# Exploring a nanobody interface with CT0611

The starting design was a nanobody (VHH) modelled against the UPF0758 protein CT0611 from Chlorobaculum tepidum, where it lay across a patch of helices, strands and loops.

Target sequence: MNLKVKGARDVFEYMKGRIPDETKEHLFVLFLSTKNQILRHETITIGTLTASLIHPREIFKAAIRESAHSIILVHNHPSGDVQPSNADKQVTSILKKAGDLLQIELLDHVIVGNNDWFSFRDHALL

Starting nanobody: QLQLVESGGGLVQAGGSLRLSCTASGSIMAMGWFRQGPGKEREFVASITGRHGGLHYVDSVKGRFTISRDNAKNTLYLQMNSLKSEDTAVYYCAARDYGYEHDYDHWGKGTRVTVSS

A model of the two together, with the target as the first chain:
Amino acid sequence: MNLKVKGARDVFEYMKGRIPDETKEHLFVLFLSTKNQILRHETITIGTLTASLIHPREIFKAAIRESAHSIILVHNHPSGDVQPSNADKQVTSILKKAGDLLQIELLDHVIVGNNDWFSFRDHALL
Amino acid sequence: QLQLVESGGGLVQAGGSLRLSCTASGSIMAMGWFRQGPGKEREFVASITGRHGGLHYVDSVKGRFTISRDNAKNTLYLQMNSLKSEDTAVYYCAARDYGYEHDYDHWGKGTRVTVSS
Repeated sequence: MNLKVKGARDVFEYMKGRIPDETKEHLFVLFLSTKNQILRHETITIGTLTASLIHPREIFKAAIRESAHSIILVHNHPSGDVQPSNADKQVTSILKKAGDLLQIELLDHVIVGNNDWFSFRDHALL
Repeated sequence: QLQLVESGGGLVQAGGSLRLSCTASGSIMAMGWFRQGPGKEREFVASITGRHGGLHYVDSVKGRFTISRDNAKNTLYLQMNSLKSEDTAVYYCAARDYGYEHDYDHWGKGTRVTVSS
């Protein structure tokens, strides 16, 4: 059963109960169908996010294997503060550029906290 | 049709304050302020989402500007403190509908802010 996402709230709701250790930062990618259905998600990194830990080649290899039309990044902040860091913005920019080149759109980056989220797309960062 | 109406612009001395308002005819949406200075491209200033997702500011205004929203009145505010000449611009209220099929496609006519030295 594939959940259809309409916006960032649906991404936040999807991630409830799907973060293995909420005390640690995780970066996930969601692979989406042409109808914005979540095909599956994959953990990219665990621990403090830096641009040097991002491997677009591996992310988009997985996206192609899944036949994803688009992707969404999801990142938790254990503190509950959902404001993006400079590293979060840099990672997003790198993957947006790669996605534009490969025509697999980075549709959003959603930072999730305890009861709140931040959408890069809603805030004109995408 | 979503309509956005800005007000509150004017002439102010450097170091002064202004409060911009934008009334929207629609319900909960992502809303923001953009500005266009003389001879420049329009740039993002600040944004806010309804009850969730918080707010965001461009670095050049962080700590000086405060975005807020009155959901009961569908009104977006931008409190601008410690104004500088570089803040001189036409300020636009903008909004996007909920969901990934939408962009910031709704724009007001703008309100002019002039900061004199």

All structures and effects on binding described here were predicted by computer, not measured. Residues are numbered sequentially along each chain, without an antibody numbering scheme.

The binder's F34, F44, S47 and H56 gathered around target H123 to L125, while its 51–55 stretch ran past target R9, W117 and Q83. Its long loop, R96 to Y104, reached from target K6 and G7 to R121 and D122.

## 1. H102→W

With H102→W, the nanobody ranked far lower. Its H102 had made a backbone hydrogen bond to target R121, but the mutant could not be placed reliably on the target. The bulky indole may have been hard to accommodate.

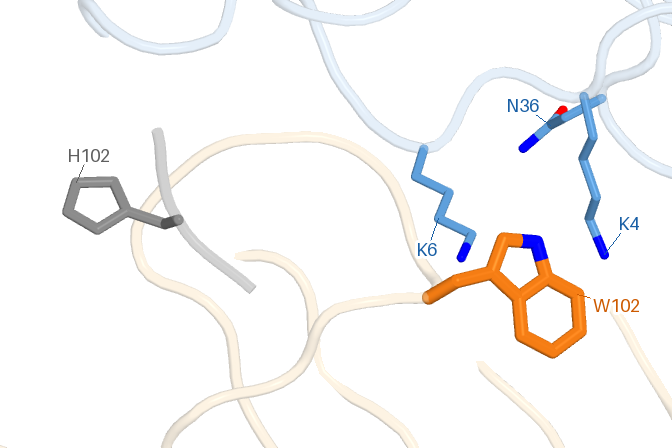
H102→W near target K4, K6 and N36, with the old binder overlaid on the new pose, the old side chain gray, the new one orange and target residues blue. These views use one predicted model apiece and draw its polar contacts as dashes; the text goes by what most predictions agree on, which may be fewer bonds.

## 2. Y100→V

The modelled interface deteriorated sharply with Y100→V. The binder's tyrosine had nestled among target V5, K6, G7, I72, L107 and R121, hydrogen bonding to D108 and the backbone of A8. Valine gave no dependable pose, probably because it lacks both the reach and the hydroxyl for this site.

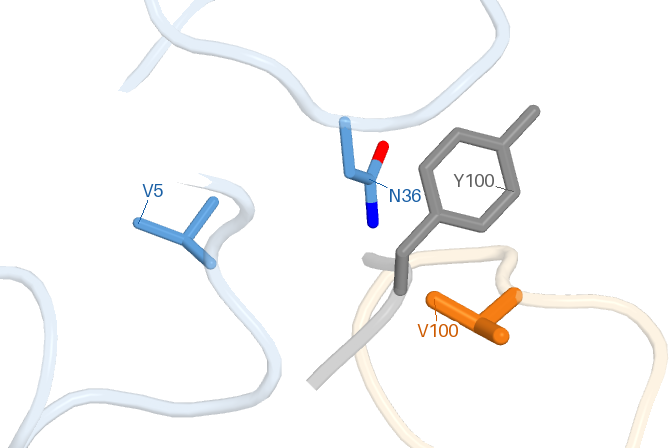
Y100→V in overlay, beside target V5 and N36.

## 3. Y100→V and H102→Y

Pairing Y100→V with H102→Y also ranked far below the start, and the binder's placement was again uncertain. Valine alone had been enough to do this, so the mutant said little about tyrosine at 102.

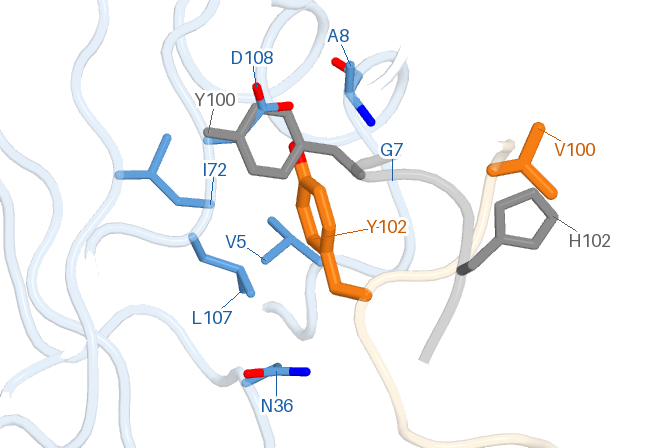
Y100→V and H102→Y in overlay, with target residues including V5, I72, L107 and D108.

## 4. G54→S and H102→Y

Combining G54→S with H102→Y improved the modelled interface, and this mutant became the parent sequence. Binder G54 had only grazed target H123, whereas serine hydrogen bonded to the backbone of target W117. Y102 made just slight contact with target R121, without the earlier hydrogen bond, and binder Y98 gained a bond to the backbone of target D10. The serine hydroxyl plausibly helped, but neither mutation was tested alone.

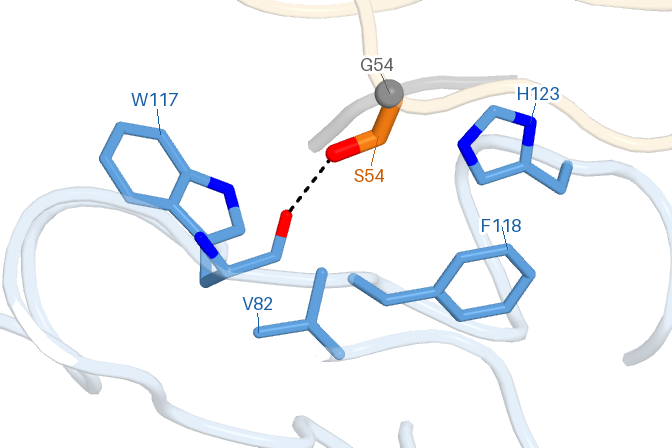
G54→S among target V82, W117, F118 and H123.

## 5. Y102→K

Y102→K ranked far lower than the new parent sequence. The tyrosine had sat at the edge of target R121, and with lysine no convincing pose emerged. Repulsion between positive charges is one possible cause; taken with the tryptophan result, this suggests a preference for a neutral, medium-sized ring.

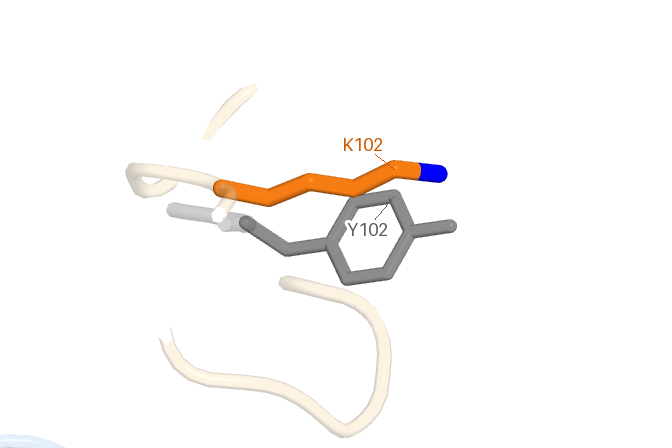
Y102→K, with no target residue near enough to draw.

## 6. G99→S

After G99→S, the modelled interface deteriorated badly. Binder G99 had lightly brushed target K6 and G7, and serine left the complex poorly defined. Such faint contacts do not explain the loss, though the loop may need glycine's backbone freedom between Y98 and Y100.

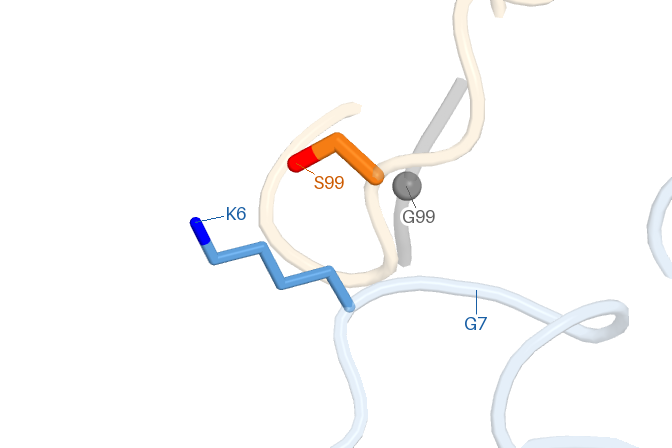
G99→S next to target K6 and G7.

## 7. S54→G and Y100→H

The mutant carrying S54→G and Y100→H ranked much lower. It adopted a different pose, in which binder residue 54 lost its bond to target W117 and merely skimmed target D100. The binder's H100 traded the tyrosine's extensive network for a backbone hydrogen bond to target D122. Since the start had held its pose with G54, losing tyrosine is the likelier cause, although the effects were not separated.

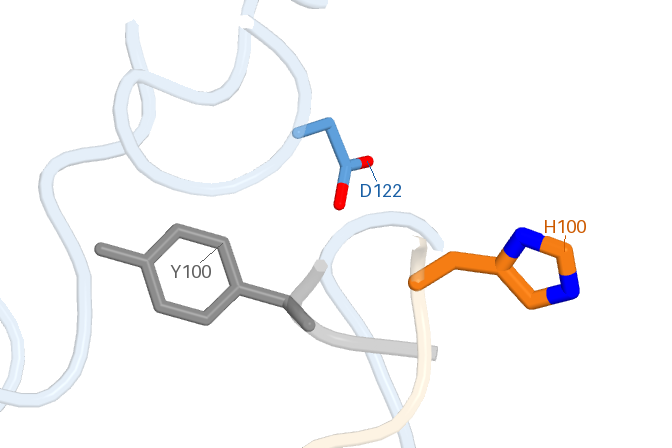
Y100→H in overlay, near target D122.

## 8. S54→K

S54→K caused a steep deterioration of the modelled interface. Serine had bonded to the backbone of target W117, while lysine yielded no trustworthy arrangement. A site that accepted glycine and serine may have too little room for a long, charged chain.

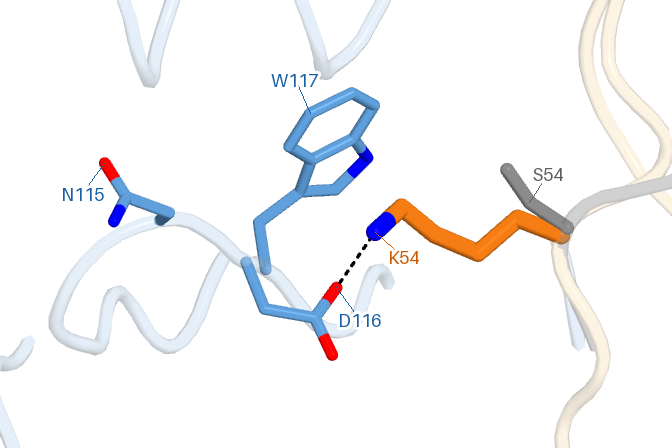
S54→K in overlay, alongside target N115, D116 and W117.

## 9. H52→D

The H52→D mutant ranked far beneath the parent sequence. There, binder H52 had rested against target D116; with aspartate, the pose became uncertain. Bringing two carboxylates together was probably unfavorable.

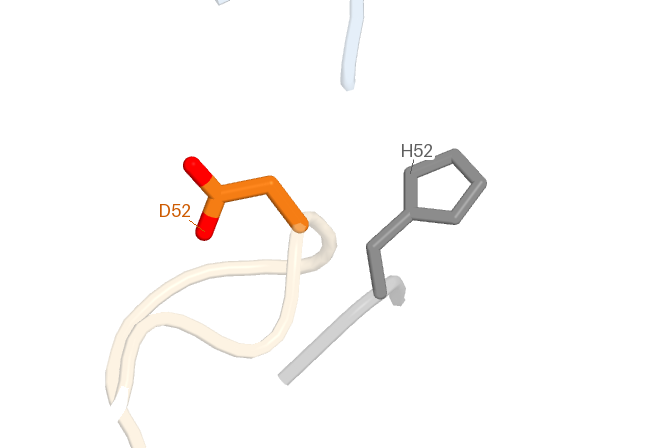
H52→D in overlay, with no target residue within drawing distance.

## 10. R51→D

R51→D ranked higher and was carried forward. The binder's arginine had no consistent contact in the parent sequence, and at the start it had lain near the similarly positive target R9. Aspartate formed a salt bridge with R9 and leaned against target W117, so reversing the charge likely turned repulsion into attraction.

Binder H52 also gained packing against W117 and a hydrogen bond to its backbone. Meanwhile, binder T49 lost contact with target H123, and binder R96 lost a bond to the backbone of target R121.

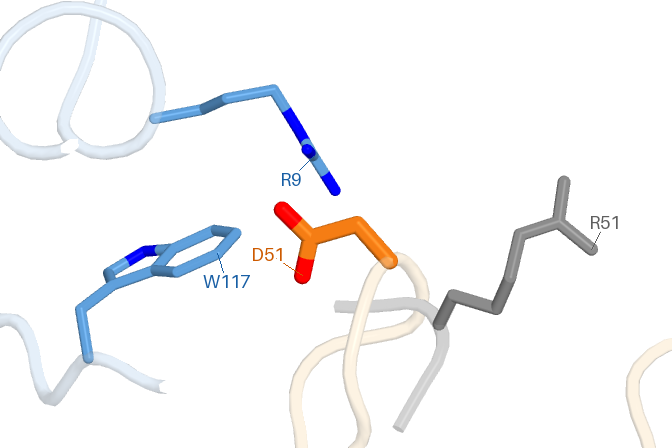
R51→D in overlay, with target R9 and W117.

## 11. M29→E

M29→E left the ranking essentially unchanged and was not kept. The binder's methionine had no stable partner, whereas glutamate made a salt bridge with target R9. It also approached the negative target D122, which may have cancelled the benefit.

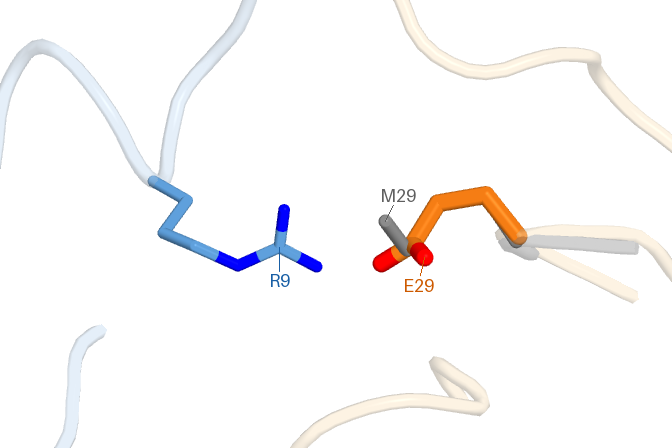
M29→E beside target R9.

## 12. H56→V

The modelled interface deteriorated with H56→V. Binder H56 had lain against target F118, H123 and L125, but valine no longer reached L125. Binder F44 shifted from target A124 to L125, and binder T49 and Y98 lost contacts with target D122 and R9, respectively. The smaller side chain apparently covered this patch less well.

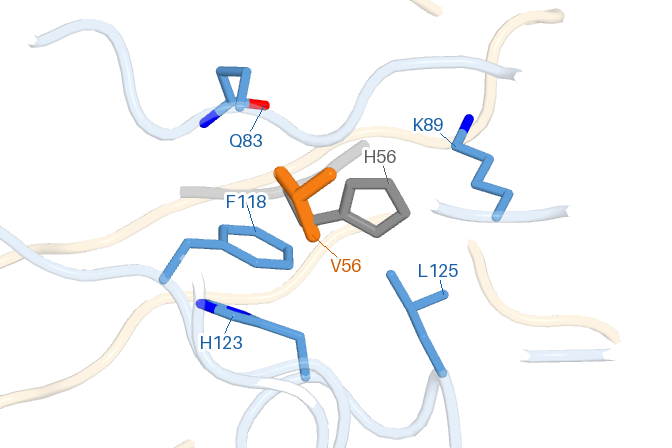
H56→V amid target Q83, K89, F118, H123 and L125.

## 13. M29→H

M29→H ranked higher and joined the parent sequence. Where methionine had made no lasting contact, histidine pressed against target D122 and hydrogen bonded to it. Unlike glutamate, histidine can donate a hydrogen bond without bringing negative charge, which probably suited this acidic neighbor.

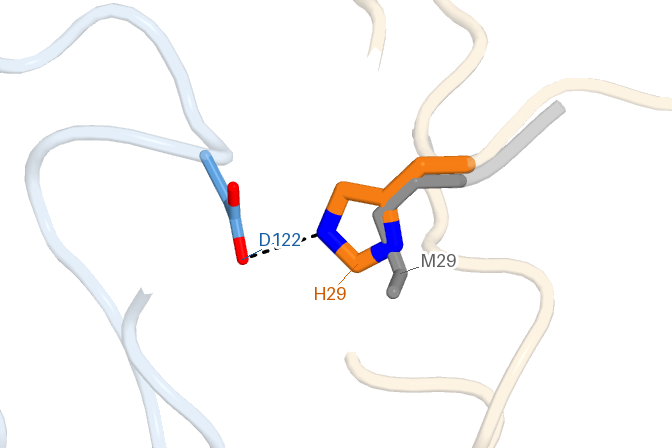
M29→H beside target D122.

## 14. R96→Q

With R96→Q, the design ranked far lower. Binder R96 had formed a salt bridge with target D122 while lying against target R121, despite their like charges. Glutamine produced no reliable pose, suggesting that the salt bridge was worth more than any relief from repulsion.

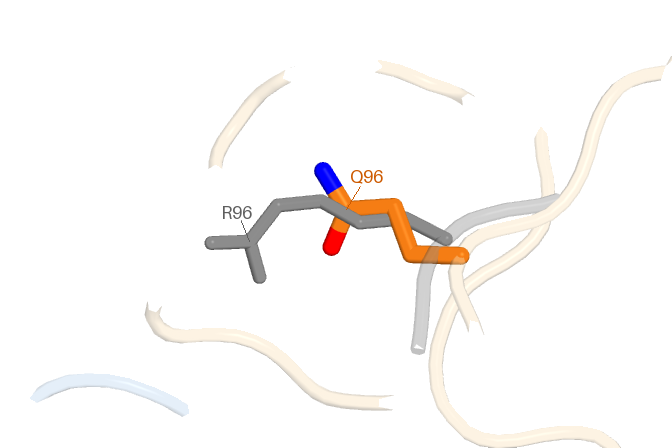
R96→Q in overlay, with no target residue close enough to show.

## What this target wants

The best design was mutant 13, which carried M29→H, R51→D, G54→S and H102→Y. It ranked far higher than the start, and its interface was predicted with confidence.

Final nanobody: QLQLVESGGGLVQAGGSLRLSCTASGSIHAMGWFRQGPGKEREFVASITGDHGSLHYVDSVKGRFTISRDNAKNTLYLQMNSLKSEDTAVYYCAARDYGYEYDYDHWGKGTRVTVSS

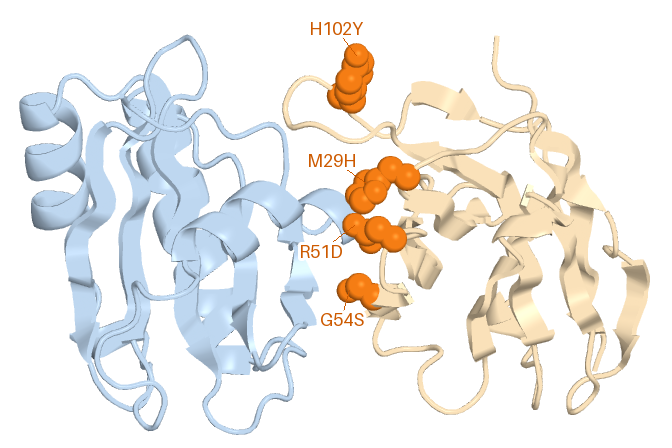
The final complex, with the target pale blue, the binder pale orange and the mutated side chains as orange spheres.

The predictions favored keeping the core of the binder's long loop: Y100 reaching toward target I72, L107 and D108, glycine at 99, and a positive R96 facing target D122. Binder H56 covered target F118, H123 and L125 better than valine did.

Around that core, they favored an acid at binder position 51 for target R9 and a hydrogen-bonding histidine at 29 for target D122. Position 54 suited a small residue such as serine, which bonded to target H123 in the final model, and 102 accepted histidine or tyrosine.

They disfavored smaller residues at 100, tryptophan or lysine at 102, lysine at 54 and aspartate at 52. Charge had to match its immediate surroundings: the same aspartate that improved the modelled interface at 51 disrupted it one position along.